The target is a WXG100 family type VII secretion target protein from Eubacteriales, and the sequence used may represent one domain of it. Its site is a largely helical surface where leucines and tyrosines lie among polar and charged side chains.

Target sequence: MASGSVVVHDIDSLETYMGVLQAKRDELEGLYGVLSAETSNQGGNWQDPQYDYLKELIDNYSSSAQGQLSELDDSINYISGLIAKLRDL

Starting 78-residue minibinder: MEEIKKRIEEARELLEKAKMSKGMKKLVEKLLDSMEDIVEDIEKYAKSEDPLLRKIVKKIISTQYSQLEAIKKFLKKV

Folding the sequences together gives this model.
Amino acid sequence: MASGSVVVHDIDSLETYMGVLQAKRDELEGLYGVLSAETSNQGGNWQDPQYDYLKELIDNYSSSAQGQLSELDDSINYISGLIAKLRDL
Amino acid sequence: MEEIKKRIEEARELLEKAKMSKGMKKLVEKLLDSMEDIVEDIEKYAKSEDPLLRKIVKKIISTQYSQLEAIKKFLKKV
Repeated sequence: MASGSVVVHDIDSLETYMGVLQAKRDELEGLYGVLSAETSNQGGNWQDPQYDYLKELIDNYSSSAQGQLSELDDSINYISGLIAKLRDL
Repeated sequence: MEEIKKRIEEARELLEKAKMSKGMKKLVEKLLDSMEDIVEDIEKYAKSEDPLLRKIVKKIISTQYSQLEAIKKFLKKV
């Protein structure tokens, strides 16, 4: 059945992409932690309004990124469940 | 597409001219490098056959561009 063969190829491709996205998700989370830590470390060296503005930009970036990490986690879990269902066929 | 590279390069030029401490410049450089790396790595997967993955990738890329514009605006003020 040609459909079954195409589904098997799609599942392997999905699993590969899911794995890469999981790795990138973990890298993004680590990056946000590094940026937050570096901003805090520089606070003692920067005692002017430019630091406060830059810190606010980084905090807003981190907040947006955390929301996107949560959406990515939800989507990865959905795809993982789909792969499991497709493999049961 | 090379859109993220062009915008990052514009921001790097602004950063070179900005009057700020070496420590602040290094932090902004790390942020710009990270934004570029994220978009370039994820942009490869924007052509995934999975429409849900494409949607997620587009949302992440949009966030990077929005933040990049805020950084460029900040750099122009210094």

All structures and outcomes here are model predictions, and experiments might show something different. Each round edits the binder and compares the result with the working design, the best one so far.

Round 1 applies p.Met24Gln and p.Leu31Arg to the binder's second helix. The starting design cannot be placed reliably on the target, so its residues have no known partners. The variant ranks worse, and its placement is also uncertain. Both edits replace hydrophobic side chains with polar or charged ones, which may remove useful nonpolar surface.

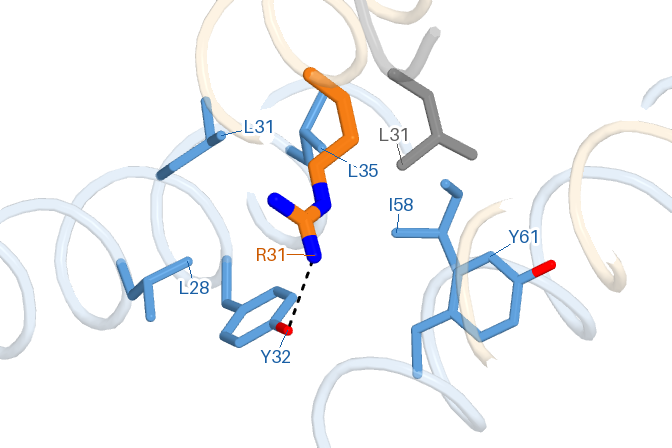
The p.Leu31Arg edit near target Leu35, Ile58 and Tyr61, with the old side chain in gray, the new one in orange and target residues in blue, as in all close-ups. These views use one predicted model apiece and draw its polar contacts as dashes; the text counts only contacts that most of the models share.

Round 2 tests p.Asp50Ser, at a binder loop residue with no assigned contacts. The ranking is essentially unchanged. Removing this negative charge does not settle how the binder sits, and the starting design stays in place.

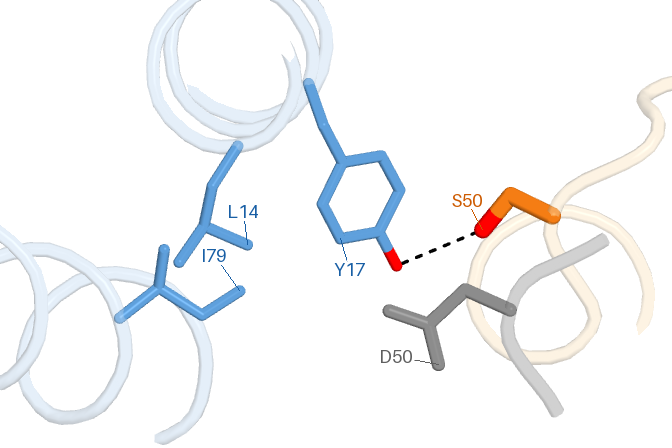
The p.Asp50Ser edit with target Leu14, Tyr17 and Ile79.

Round 3 combines p.Leu52Met and p.Ile71Phe in the third helix, where the original partners are likewise unknown. The pair comes out about level in the prediction. Both positions remain hydrophobic, and the binding mode remains unresolved.

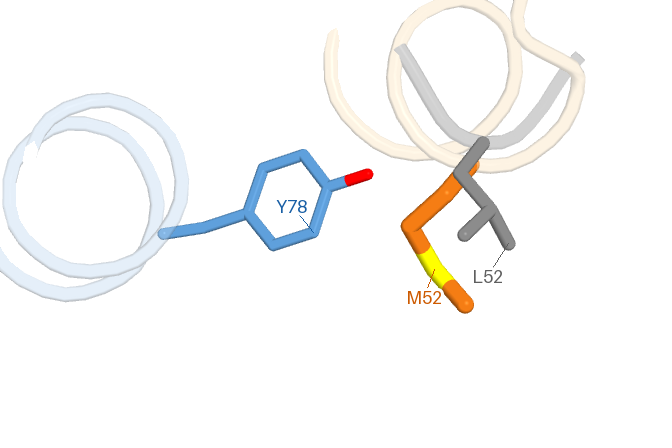
The p.Leu52Met edit near target Tyr78, with the old binder overlaid on the new pose.

Round 4 makes p.Ser21Ala in a loop and p.Leu31Val in the second helix, again without known contacts. This variant is predicted to bind more weakly, and no dependable pose emerges. Valine is shorter than leucine and less favorable in helices, a possible but unisolated cause.

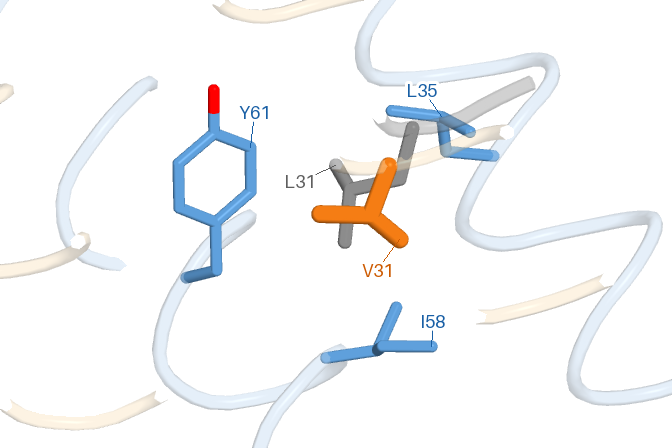
The p.Leu31Val edit with target Leu35, Ile58 and Tyr61.

Round 5 introduces p.Gly23Asn and p.Val28Ile in the second helix, p.Phe74Leu in the third and p.Val78Pro at the C terminus. None of the old residues has an established partner. The set ranks about the same, and with docking still uncertain, neutral edits cannot be distinguished from offsetting ones.

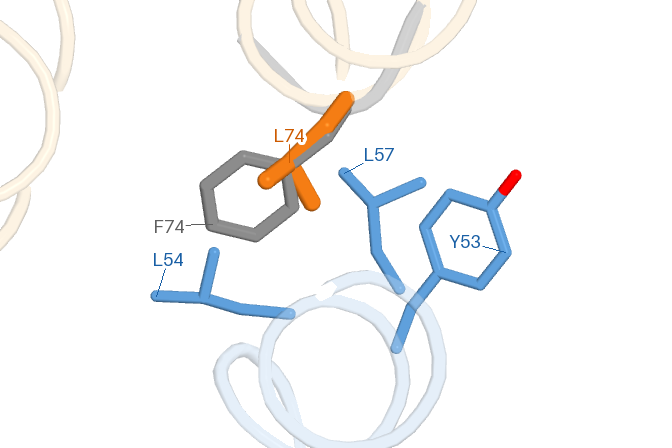
The p.Phe74Leu edit near target Tyr53, Leu54 and Leu57, with the old binder overlaid on the new pose.

Round 6 pairs p.Leu53Tyr with p.Lys59Thr, at third-helix positions whose contacts are undefined. The design comes out behind in the prediction. It gains an aromatic ring and loses a positive charge, but lacks a trustworthy pose to show which matters.

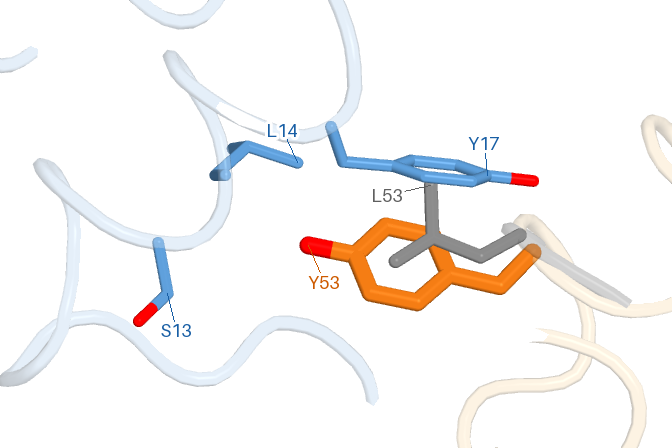
The p.Leu53Tyr edit near target Ser13, Leu14 and Tyr17, with the old binder overlaid on the new pose.

Round 7 tests p.Lys19Ile and p.Ser21Ala in a loop, with p.Leu53Ile and p.Ala70Gly in the third helix, all without assigned partners. Predicted binding hardly changes, and placement stays ambiguous. The recurrence of p.Ser21Ala without a loss hints that valine was the liability in round 4.

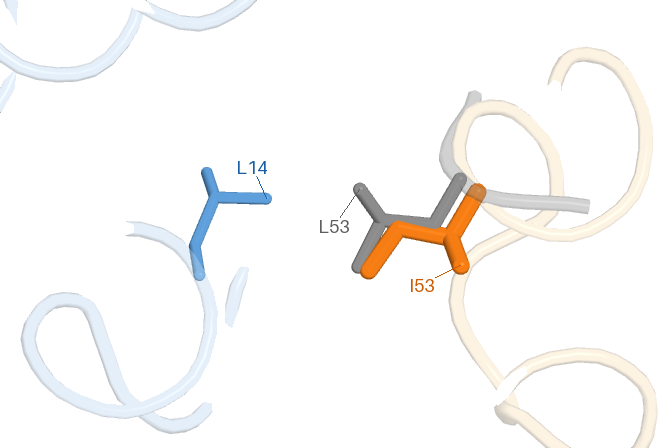
The p.Leu53Ile edit near target Leu14, with the old binder overlaid on the new pose.

Round 8 replaces two methionines of unknown interface role, through p.Met20Leu in the loop and p.Met24Arg in the second helix. The variant ranks level with the working design. No reliable contacts appear for either the leucine or the positively charged arginine.

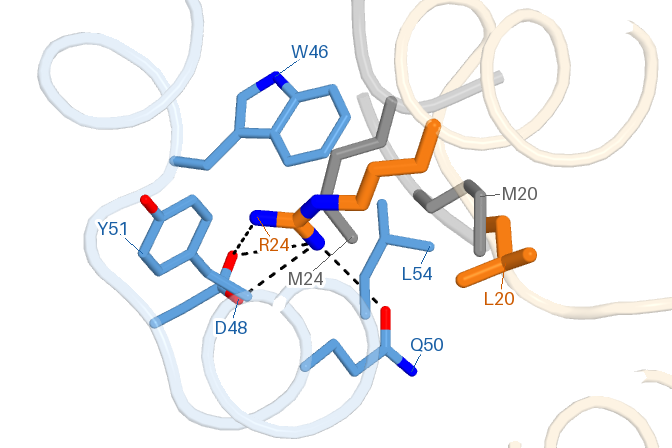
The p.Met24Arg and p.Met20Leu edits with target Trp46, Asp48, Gln50, Tyr51 and Leu54.

Round 9 applies p.Met20Phe, p.Met24Phe, p.Ile38Leu and p.Leu52Ile, again at residues with no known partners. The prediction puts the variant neither ahead nor behind, although it now has a defined pose. Binder Phe20 meets target Leu54, and binder Phe24 meets target Leu35 and Ile58. Binder Leu38 and Ile52 lie against target Lys24 and Tyr78, respectively. These contacts do not explain the flat ranking, and the edits are not kept.

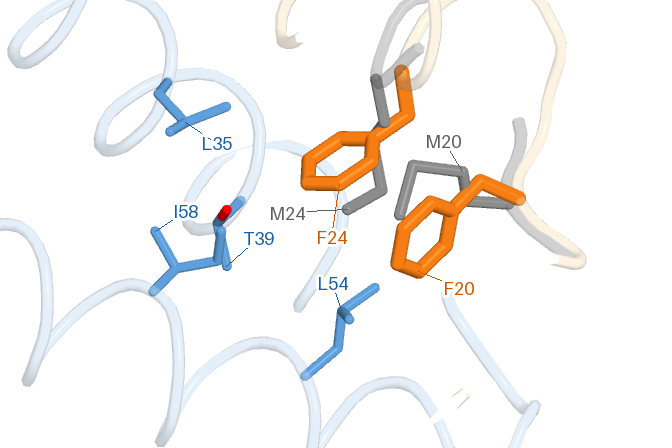
The p.Met24Phe and p.Met20Phe edits near target Leu35, Thr39, Leu54 and Ile58, with the old binder overlaid on the new pose.

Round 10 makes p.Met20Glu and p.Leu31Val in the starting design, whose contacts remain undefined. Together they are predicted to weaken binding, and the pose is uncertain. Both variants with valine at binder position 31 have now fallen behind, though the added negative charge could also contribute here.

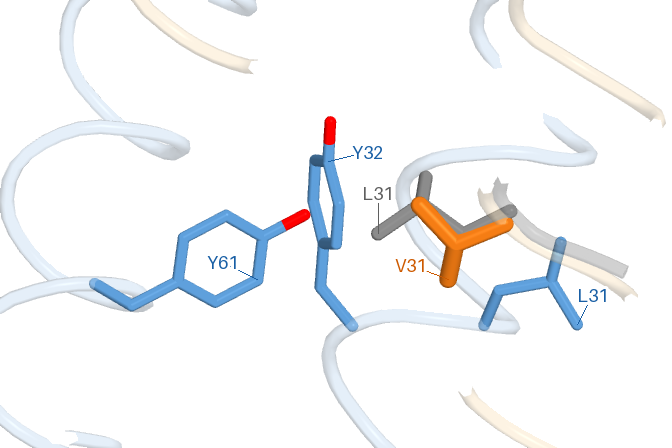
The p.Leu31Val edit near target Leu31, Tyr32 and Tyr61, with the old binder overlaid on the new pose.

Round 11 combines p.Lys19Asn in the loop with p.Leu31Met in the second helix, neither original residue having an assigned partner. The variant ranks better and becomes the working design. In its well-defined pose, binder Met31 nestles against target Leu35, Leu57 and Tyr61, while binder Asn19 only grazes target Gln50. A long, flexible, uncharged side chain plausibly suits this hydrophobic patch better than leucine, shorter valine or charged arginine. However, position 31 has never been changed alone, so the credit belongs to the pair.

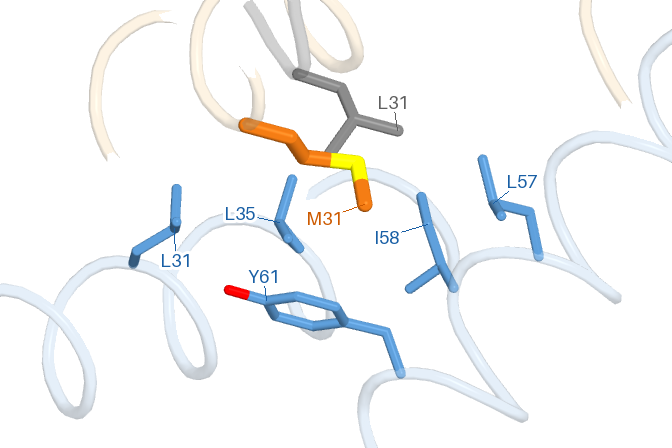
The p.Leu31Met edit with target Leu31, Leu35, Leu57, Ile58 and Tyr61.

Round 12 tests p.Leu53Tyr alone. In the working design, binder Leu53 rests against target Tyr17, Tyr78 and Ile79. The variant is predicted to bind much more tightly, and the edit is carried forward. Binder Tyr53 contacts target Leu14 and Tyr17 and forms a hydrogen bond with the latter that involves the backbone. Tyrosine's broad ring and hydrogen-bonding capacity probably suit this end of the site. The same edit accompanied a loss in round 6, so either p.Lys59Thr masked its benefit or that benefit depends on the round 11 edits.

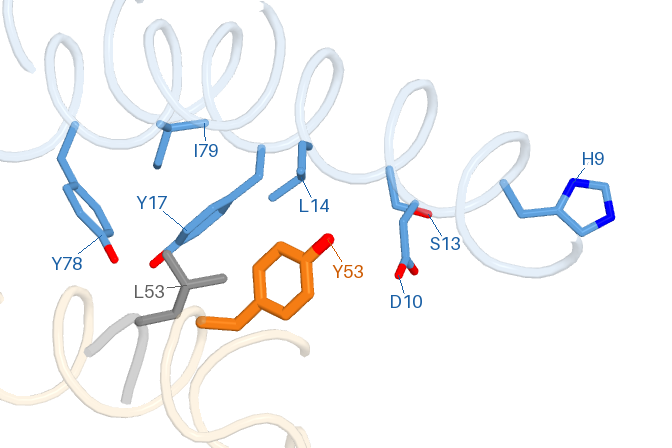
The p.Leu53Tyr edit with target Leu14, Tyr17, Tyr78 and Ile79.

Round 13 reverses a charge in the first helix with p.Glu9Lys. Binder Glu9 has no persistent contact with the target. The ranking stays about the same, and the edit is dropped. The lysine also finds no lasting partner, consistent with a position outside the interface.

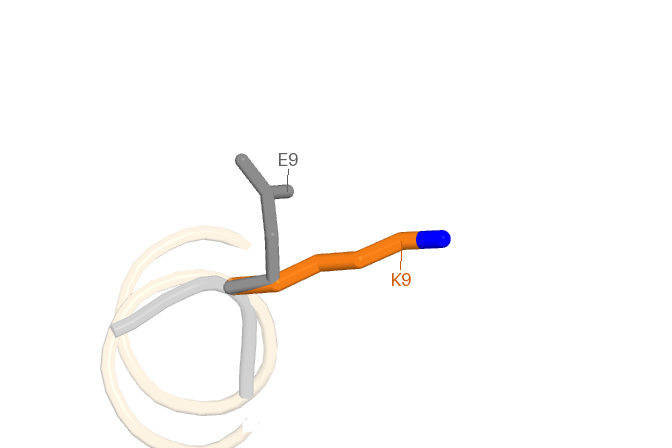
The p.Glu9Lys edit, with no target residue near enough to be drawn.

Round 14 introduces p.Asp37Tyr and p.Ile60Lys. Binder Asp37, in the second helix, forms a salt bridge with target Lys24 but also lies near the negative target Glu27. Binder Ile60, in the third helix, touches target Leu72. The variant ranks far worse and can no longer be placed reliably, so it is discarded. Losing the salt bridge or putting a charge beside a leucine could each be responsible.

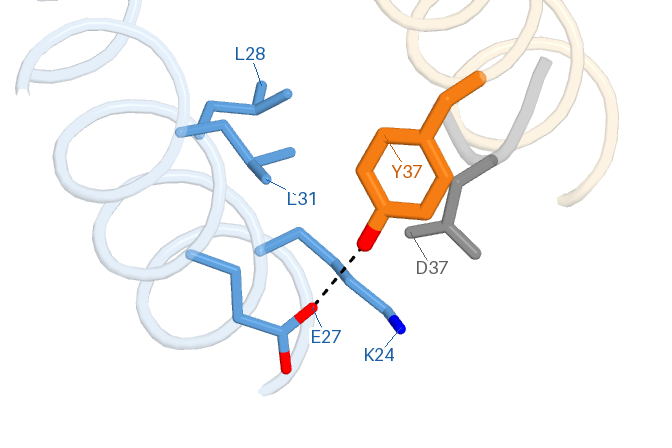
The p.Asp37Tyr edit with target Lys24, Glu27, Leu28 and Leu31.

Round 15 makes p.Leu27Ala and p.Val78Tyr. Binder Leu27, in the second helix, sits against target Leu35, Glu38 and Trp46, and the terminal binder Val78 touches target Gln50. The design comes out far behind in the prediction, loses its defined pose and is set aside. Alanine may leave a gap where leucine fitted, or tyrosine may crowd the terminus; the round does not separate these effects.

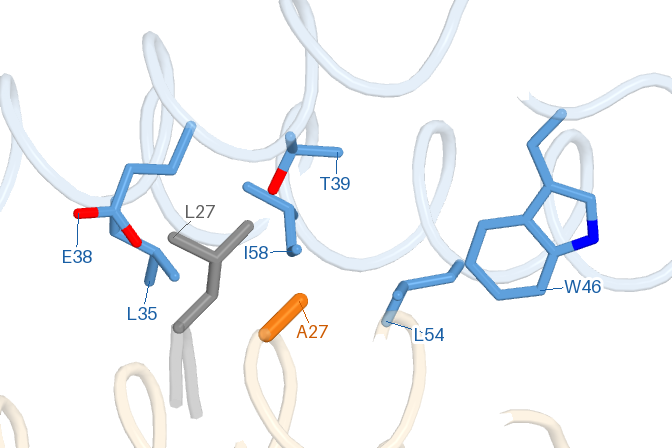
The p.Leu27Ala edit with target Leu35, Glu38, Thr39 and Trp46.

Round 16 applies p.Met24Arg, p.Ser34Asn and p.Ile38Phe in the second helix, and p.Ile60Phe in the third. Binder Met24 lies against target Trp46, Gln50, Tyr51 and Leu54, while binder Ser34 just brushes target Glu27, Leu28 and Leu31. Binder Ile38 contacts target Lys24 and Leu28, and binder Ile60 contacts target Leu72. The combination is predicted to strengthen binding and becomes the working design.

Binder Arg24 keeps the contacts with target Tyr51 and Leu54, adds a salt bridge to target Asp48, and hydrogen-bonds to target Gln50 and Gln42, including the Gln42 backbone. Binder Asn34 leans on target Leu31 and hydrogen-bonds to target Tyr61. Binder Phe38 retains only target Lys24, whereas binder Phe60 covers target Glu71 as well as Leu72. Elsewhere, binder Ile56 loses touch with target Leu21 and Ser75. The added polar bonds may outweigh the lost packing, but no single edit can be credited. Arginine at position 24 brought no net gain in round 8, so any benefit probably depends on the surrounding interface.

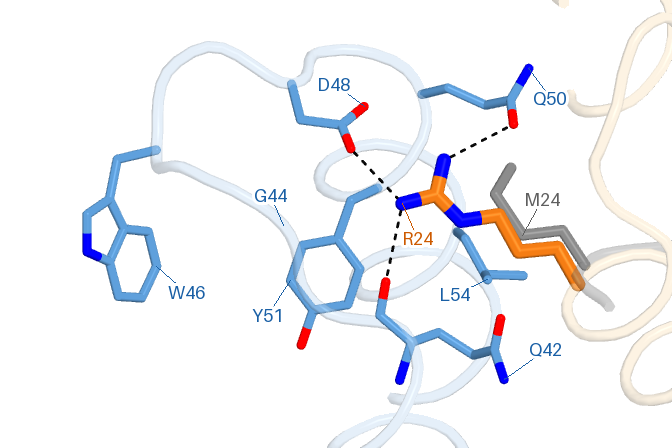
The p.Met24Arg edit with target Gln42, Asp48, Gln50, Tyr51 and Leu54.

The round 16 design is the best overall, ranking far better than the start, with a confidently predicted interface. It carries p.Lys19Asn, p.Met24Arg, p.Leu31Met, p.Ser34Asn, p.Ile38Phe, p.Leu53Tyr and p.Ile60Phe.

Final sequence: MEEIKKRIEEARELLEKANMSKGRKKLVEKMLDNMEDFVEDIEKYAKSEDPLYRKIVKKFISTQYSQLEAIKKFLKKV

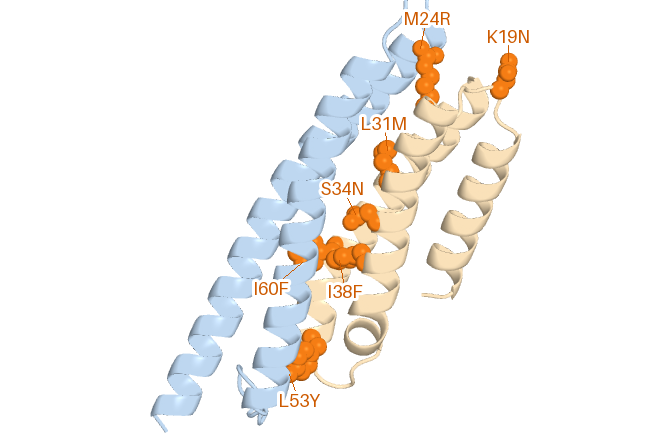
The final complex, with the target in pale blue, the binder in pale orange and side chains that differ from the start as orange spheres.

For this target, the predictions favor a binder whose second and third helices present a long, mostly hydrophobic face. The best-supported choice is tyrosine at binder position 53, against target Leu14 and Tyr17, the only gain traced to a single edit. With it, they favor flexible methionine at binder position 31 for the patch of target Leu35, Leu57, Ile58 and Tyr61, leucine at binder position 27 beside target Leu35, and a large nonpolar side chain at binder position 60 over target Leu72. Unedited binder Ile56, Ile71 and Phe74 extend this face.

The favored polar partners are arginine at binder position 24 for target Gln42, Asp48 and Gln50, and asparagine at binder position 34 for target Tyr61. Near target Lys24, the best design has acidic binder Asp37 and Asp41, the latter forming a salt bridge, alongside binder Phe38. On the evidence of combined edits, the predictions disfavor valine or arginine at binder position 31, shrinking position 27 while enlarging position 78, and removing the acid at position 37 while placing a charge at position 60.